# An antibody against the cysteine loop of TusA

A cysteine in an exposed loop carries the sulfur that the sulfurtransferase TusA passes to its partners. Our antibody Fv is modelled over this loop and the two helices beside it.

Target sequence: MATVTPDKTLDTSGLNCPLPVLKTKKALEELQPGQILEVISTDPGSKADIPAFCQRTGHELVEMVEEGGKYIYYIRKKG

Starting design: VH: QVQLVQSGAEVKKPGASVKVSCKAFGYTSTDYAIHWVRQAPGQGLEWVGWIVMLDDLANYAQKFQGRVTMTRDTSISTAYMELSRLRSDDTAVYYCARQLFGRKELDIWGQGTMVTVSS VL: DIQMTQSPSSVSASVGDRVTIACRASESISSYLNWYQQRPGKAPQLLIYAASNLQSGVPSRFSGSGSGTDFTLTINSLQPEDFATYYCQQDYTYPLTFGGGTKLEIK

The predicted pose of the binder on its target:
Amino acid sequence: MATVTPDKTLDTSGLNCPLPVLKTKKALEELQPGQILEVISTDPGSKADIPAFCQRTGHELVEMVEEGGKYIYYIRKKG
Amino acid sequence: QVQLVQSGAEVKKPGASVKVSCKAFGYTSTDYAIHWVRQAPGQGLEWVGWIVMLDDLANYAQKFQGRVTMTRDTSISTAYMELSRLRSDDTAVYYCARQLFGRKELDIWGQGTMVTVSS
Amino acid sequence: DIQMTQSPSSVSASVGDRVTIACRASESISSYLNWYQQRPGKAPQLLIYAASNLQSGVPSRFSGSGSGTDFTLTINSLQPEDFATYYCQQDYTYPLTFGGGTKLEIK
Repeated sequence: MATVTPDKTLDTSGLNCPLPVLKTKKALEELQPGQILEVISTDPGSKADIPAFCQRTGHELVEMVEEGGKYIYYIRKKG
Repeated sequence: QVQLVQSGAEVKKPGASVKVSCKAFGYTSTDYAIHWVRQAPGQGLEWVGWIVMLDDLANYAQKFQGRVTMTRDTSISTAYMELSRLRSDDTAVYYCARQLFGRKELDIWGQGTMVTVSS
Repeated sequence: DIQMTQSPSSVSASVGDRVTIACRASESISSYLNWYQQRPGKAPQLLIYAASNLQSGVPSRFSGSGSGTDFTLTINSLQPEDFATYYCQQDYTYPLTFGGGTKLEIK
């Protein structure tokens, strides 16, 4: 169970990389610093892509939950 | 016909850097990623990383983190891989390969670029 | 990292033979498995994607099967141009990893 409440949810289920990360980047552009984006993916490759994206951009990967074939990421927009 | 054409062979000394190019012909869209895969002489295939042509998003194998930089110039449909602080065990053929958006497989490969690192 | 193990490492066969190459993943990769052919001195070429789908332009004598951890490439009625090295590769997660290869030689 996630311990944070997201400000926005982005469901990328059924999409393969790089699409989950590209859509995540776009969604974060719409948020204010400190807000949390919940990203849902069914692509196992996202487990490498999303953390790498966060490390490179400075956004904080607050929490990751793996449940029922889904990979759910909670990302806080930097600043 | 879509094809990937790579820059020519390079001979480098340990400690130098090499930059390999990979130009797409017959396809001008940016809805793909370029992966880099290397093959040491007589050995198997090793993934180096990938870069998205649409955006500057790249991801590198941990082994190469800090030594590899992948870039692209969409105006000439070209991807680049630069590997720094070369050592003799970086001697290999370096391939670029295309992954179309919505797919995962590497459907088209460049001809390869031999990089030789020797004293 | 997901380790991919191919067997055999080499096989000798004659034109017209049927050859089967095995690939095992160290953990389940569902059907995220590709097969490539590499002729001497050439780049790899995609044969099979997603375990069993034949890439466009690949002869129907090639087929792939399997899911989970165990996968098979089958070549029916070998032709002279099929003598090459074959690699399996998982694209389930990063880093992408390849099997050690199977060299198919003419008997």

The structures here are predicted, and every verdict on binding is computed from them rather than measured. Numbering is sequential along each chain and follows no antibody scheme.

At the start, heavy W50, V52 and F101 surround target P18, and heavy Q99 hydrogen-bonds to the backbone of target C17. Light Y32 and Y92 rest against target P44. Each mutant is made from the running best, initially this design.

## The target's aspartates and the loops beside them

Heavy K104E weakens predicted binding to the target. The original CDR-H3 lysine lies against target N16 and forms a salt bridge with target D43. Glutamate would bring like charges together, a plausible cause, though the mutant cannot be placed reliably enough to confirm it.

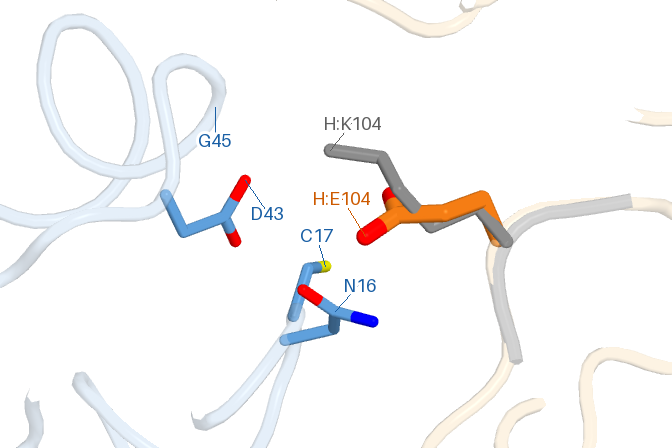
Heavy K104E near target N16, C17, D43 and G45, with the old side chain gray, the new one orange and target residues blue. Each close-up shows one of several predicted models, with close polar atoms joined by dashes; the text goes by what most predictions agree on, which may be fewer bonds.

With heavy W50R in place, predicted binding is stronger than for the running best. This CDR-H2 position trades packing on target P18 for a salt bridge with target D49. Heavy L57 also gains contact with target L22 and F53, while heavy D56 loses its salt bridge to target K25 and heavy A58 its backbone hydrogen bond to target R56. The new charge pair and packing apparently outweigh the losses, and W50R is carried forward.

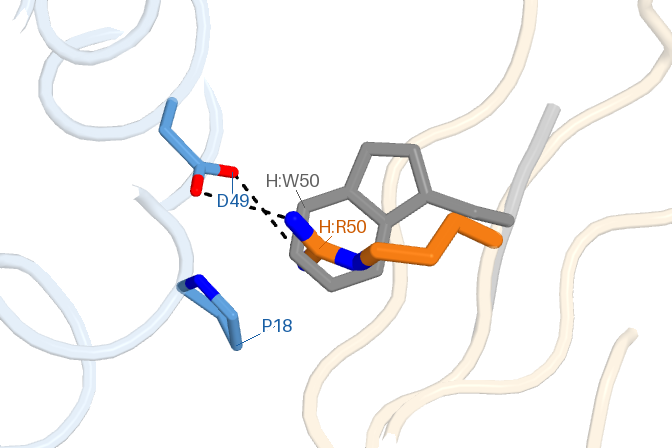
Heavy W50R with target P18 and D49.

In terms of predicted binding, light T93W is a large step backward from the running best. The CDR-L3 threonine only grazes target P44 and G45, and the mutant has no dependable pose. A bulky indole may disturb the neighboring light Y92 and Y94, which both lie against the target.

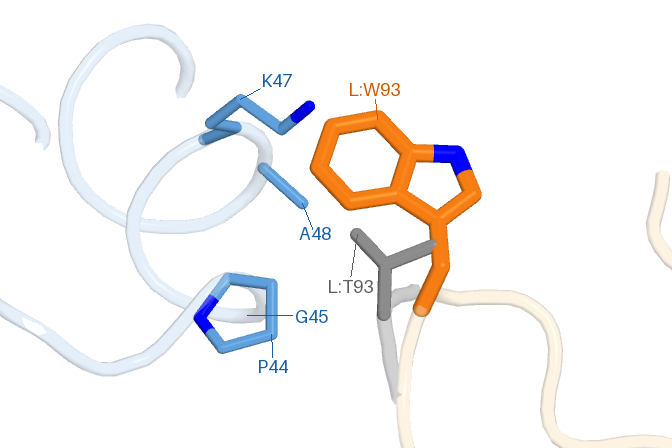
Light T93W beside target P44, G45, K47 and A48.

Heavy Q99R + light Y94H weakens modelled binding. Arginine keeps the hydrogen bond to the target C17 backbone and adds packing there. Histidine stays against target A48 and hydrogen-bonds to target D49, but gives up tyrosine's packing on target C17 and D49. Heavy L57 also leaves target L22. Lost packing may be the cost, but neither change can be blamed alone.

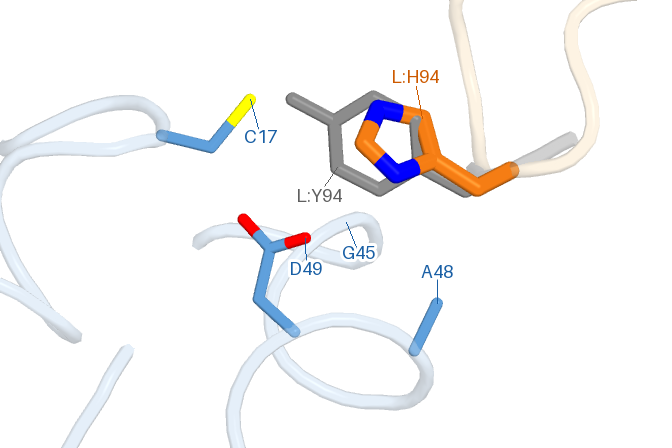
Light Y94H with target C17, G45, A48 and D49.

With heavy K104H + light Y94I in place, computed binding is far weaker than for the running best. Histidine is mostly neutral, a poor substitute for lysine opposite target D43, and isoleucine lacks the ring that spans target C17, A48 and D49. Without a trustworthy pose, either explanation remains possible.

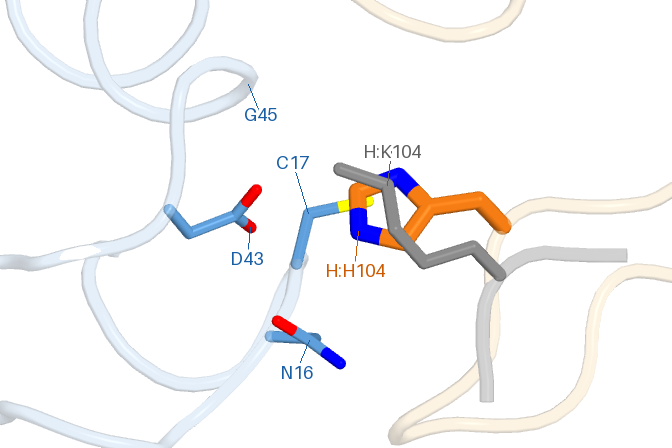
Heavy K104H near target N16, C17, D43 and G45.

## Target P18 and the helix that follows

For predicted binding, heavy V52T is a large step backward. The CDR-H2 valine sits against target P18. Threonine has nearly the same shape but swaps a methyl for a hydroxyl, which is costly to bury without a partner. That may explain the result, although the mutant's placement is uncertain.

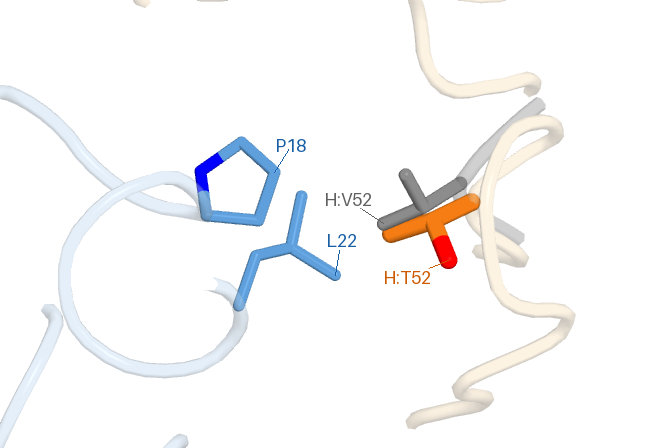
Heavy V52T with target P18 and L22.

Heavy L54D + heavy G102D strengthens predicted binding. In CDR-H2, aspartate keeps leucine's contact with target L22 and adds a salt bridge to target K26. In CDR-H3, position 102 keeps its backbone hydrogen bond to target N16. The salt bridge is the visible gain, but the pair's contributions cannot be separated. Both changes join W50R in the running best.

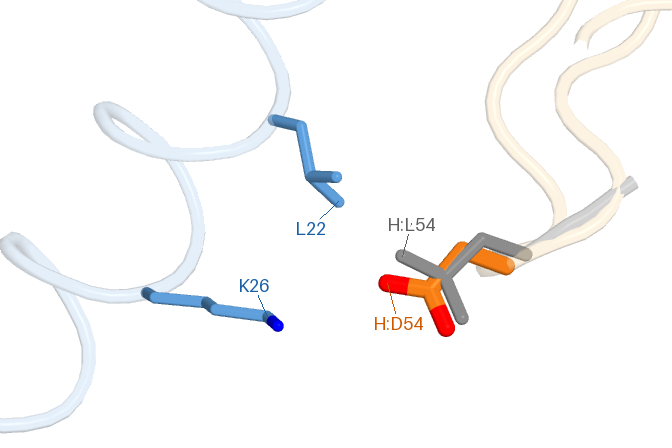
Heavy L54D with target L22 and K26.

## Where CDR-L3 and CDR-H3 meet the target

With light Y94A in place, predicted binding is weaker than for the running best. Tyrosine covers target C17, A48 and D49, whereas alanine scarcely reaches the latter two. Because this change comes alone, it gives direct evidence that the model favors the large side chain here, probably for its packing.

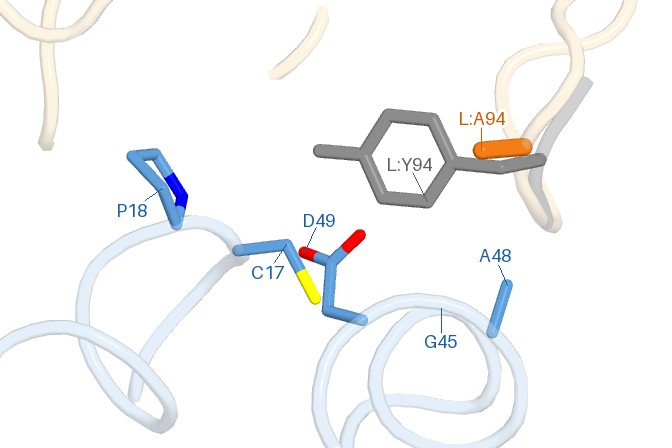
Light Y94A among target C17, P18, G45, A48 and D49.

In terms of computed binding, heavy D55E + light Y94K is a large step backward. Glutamate retains the contacts with target L22 and K25 and adds a salt bridge to target R56. Lysine touches target A48 and pairs with target D49, but no longer packs against target C17. Meanwhile, heavy D54 loses its bridge to target K26, and heavy L57 comes away from target L22 and F53. Notice that new salt bridges need not repay losses across the interface.

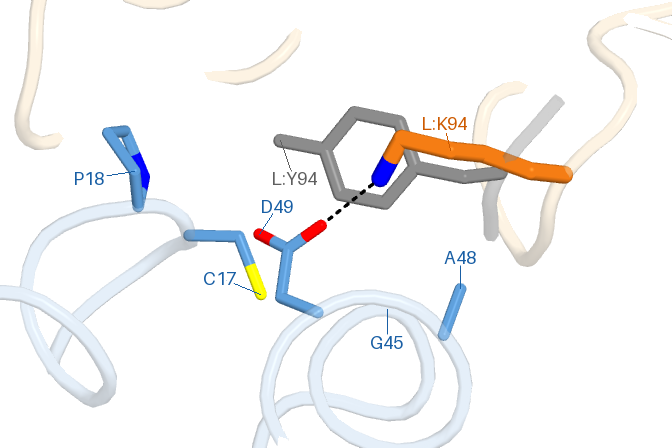
Light Y94K among target C17, P18, G45, A48 and D49.

Heavy K104G greatly weakens predicted binding, and no reliable pose emerges. Glycine removes the side chain that reaches target N16 and D43, and may loosen the loop. Since it introduces no negative charge, repulsion alone cannot explain this position's sensitivity. Lysine's own contacts seem to matter.

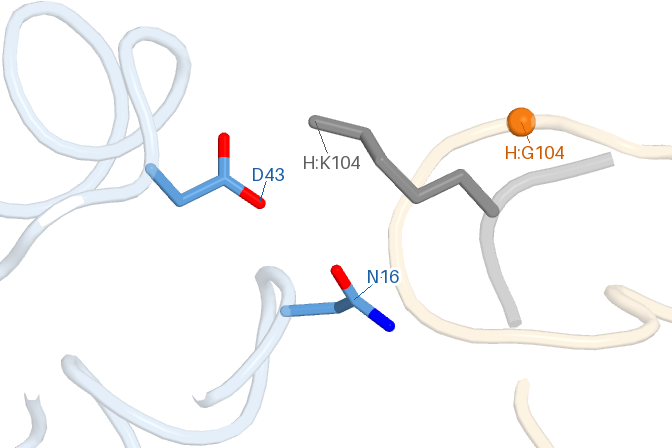
Heavy K104G, laid onto the earlier design's pose, with target N16 and D43.

## Light touches and backbone contacts

With heavy A33L + light T93V in place, modelled binding is far weaker than for the running best. Heavy A33, in CDR-H1, just brushes target P18, as light T93 does target P44, G45 and A48. Leucine might crowd the site, and valine removes a hydroxyl, but these slight contacts and an uncertain mutant pose leave the result unexplained.

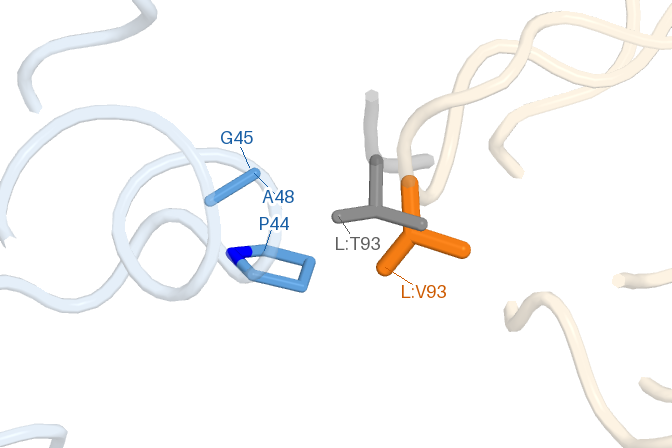
Light T93V beside target P44, G45 and A48.

For predicted binding, heavy A58D + heavy E105P is a major setback. In the running best, the heavy A58 backbone again hydrogen-bonds to target R56, while heavy E105 has no consistent target contact. Proline could distort CDR-H3 next to heavy K104, but the mutant has no settled pose, and the aspartate may also contribute.

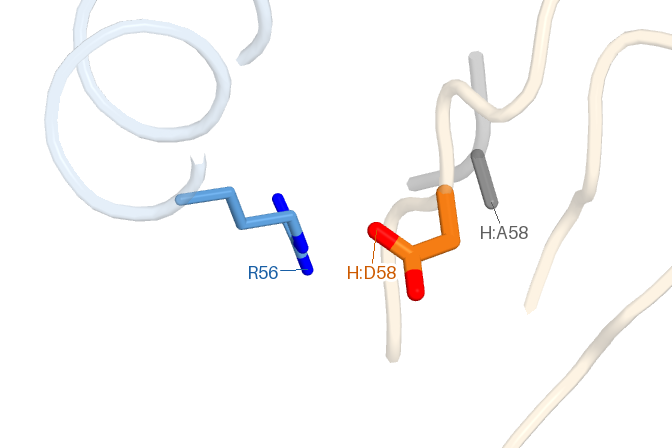
Heavy A58D with target R56.

Heavy D102Y sharply weakens computed binding. The aspartate engages target N16 through its backbone, as glycine did, so that contact does not explain the result. The mutant cannot be placed with confidence; perhaps the loop has no room for an aromatic ring.

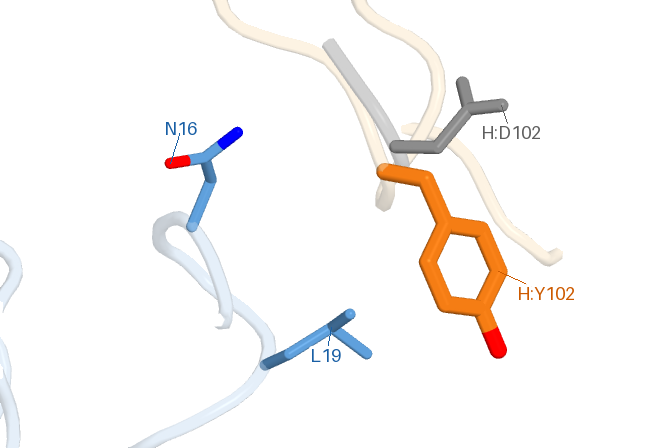
Heavy D102Y with target N16 and L19.

## CDR-H2 across the two helices

With heavy N59F in place, predicted binding is stronger than for the running best. Asparagine's hydrogen bond to target D49 gives way to a ring lying across target A48, D49 and A52. The small alanines probably offer a flat, nonpolar surface, while heavy R50 still supplies the aspartate's charged partner. N59F is carried forward.

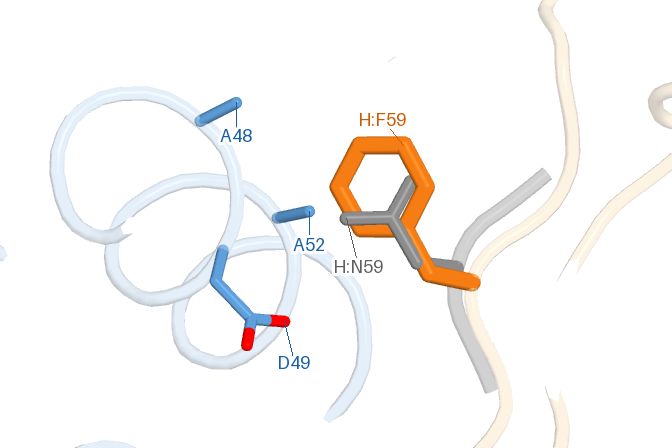
Heavy N59F with target A48, D49 and A52.

In terms of predicted binding, heavy L57E + light T93A falls far behind the running best. Leucine nestles against target V21, L22, K25 and F53. Glutamate keeps target L22 and forms salt bridges with target K25 and R56, but abandons target V21 and F53. Light A93 makes no lasting contact, light Y94 loses target C17, and heavy V52 gains target L22. Putting a charge on a hydrophobic patch is a likely cost, though the light change may share the blame.

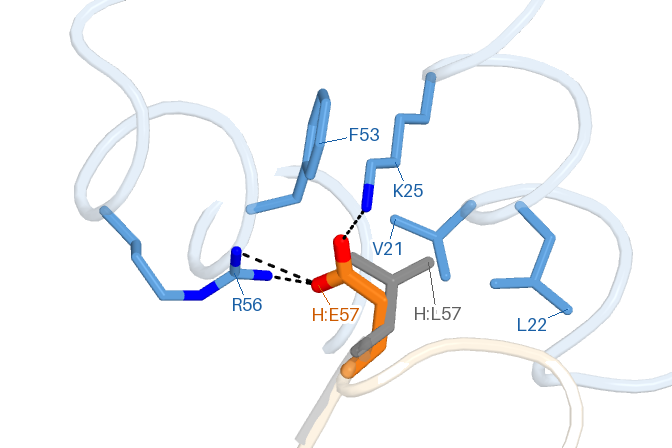
Heavy L57E with target V21, L22, K25, F53 and R56.

Heavy D54R + light Y92F weakens modelled binding. In the running best, heavy D54 touches target L22, although its bridge to target K26 is no longer seen. Arginine puts a positive charge near that lysine. Phenylalanine preserves tyrosine's packing on target P44 and its backbone hydrogen bond with target G45, but light Y94 loses target C17. Repulsion is plausible, yet neither change is tested alone.

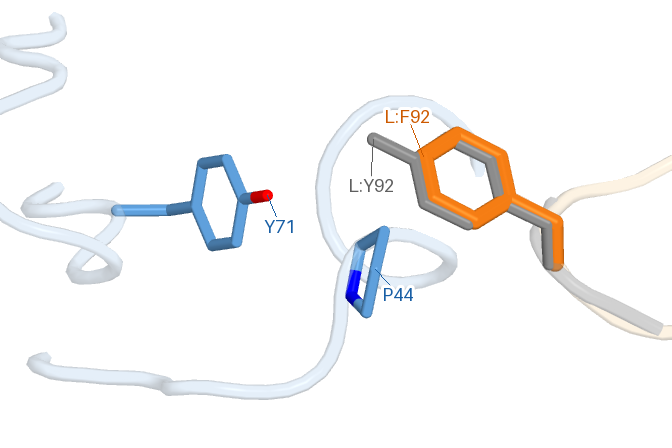
Light Y92F with target P44 and Y71.

## The interface as a whole

The overall best design is heavy W50R + L54D + N59F + G102D, with the light chain unchanged. Its predicted binding is far stronger than the starting design's, and its interface is modelled with confidence.

Final design: VH: QVQLVQSGAEVKKPGASVKVSCKAFGYTSTDYAIHWVRQAPGQGLEWVGRIVMDDDLAFYAQKFQGRVTMTRDTSISTAYMELSRLRSDDTAVYYCARQLFDRKELDIWGQGTMVTVSS VL: DIQMTQSPSSVSASVGDRVTIACRASESISSYLNWYQQRPGKAPQLLIYAASNLQSGVPSRFSGSGSGTDFTLTINSLQPEDFATYYCQQDYTYPLTFGGGTKLEIK

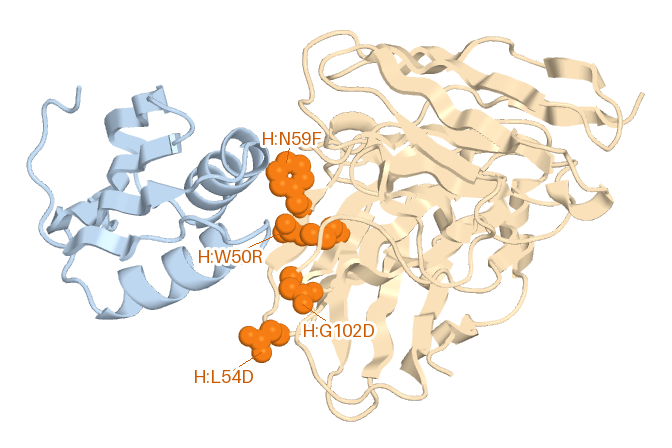
The final complex, with the target pale blue, the binder pale orange and side chains that differ from the start as orange spheres.

The predictions favor a nonpolar center flanked by matched charges. Heavy V52 and F101 cover target P18, and heavy L57 fills the patch around target V21, L22 and F53. Aromatic rings at heavy 59 and light 94 suit the helix around target A48, while light Y32 and Y92 hold target P44.

Around that center, positive heavy R50 and K104 pair with target D49 and D43, and acidic heavy D54 and D55 suit the region of target K25 and K26. Heavy Q99 and the backbone of heavy F101 and D102 hydrogen-bond to the cysteine loop.

The predictions argue against replacing heavy K104 or light Y94, making heavy V52 polar, or putting large rings at light 93 or heavy 102. More tentatively, since the evidence comes from paired changes, they disfavor a negative charge at heavy 57 and a positive one at heavy 54. They do not reward every added salt bridge, so weigh each against the packing it displaces.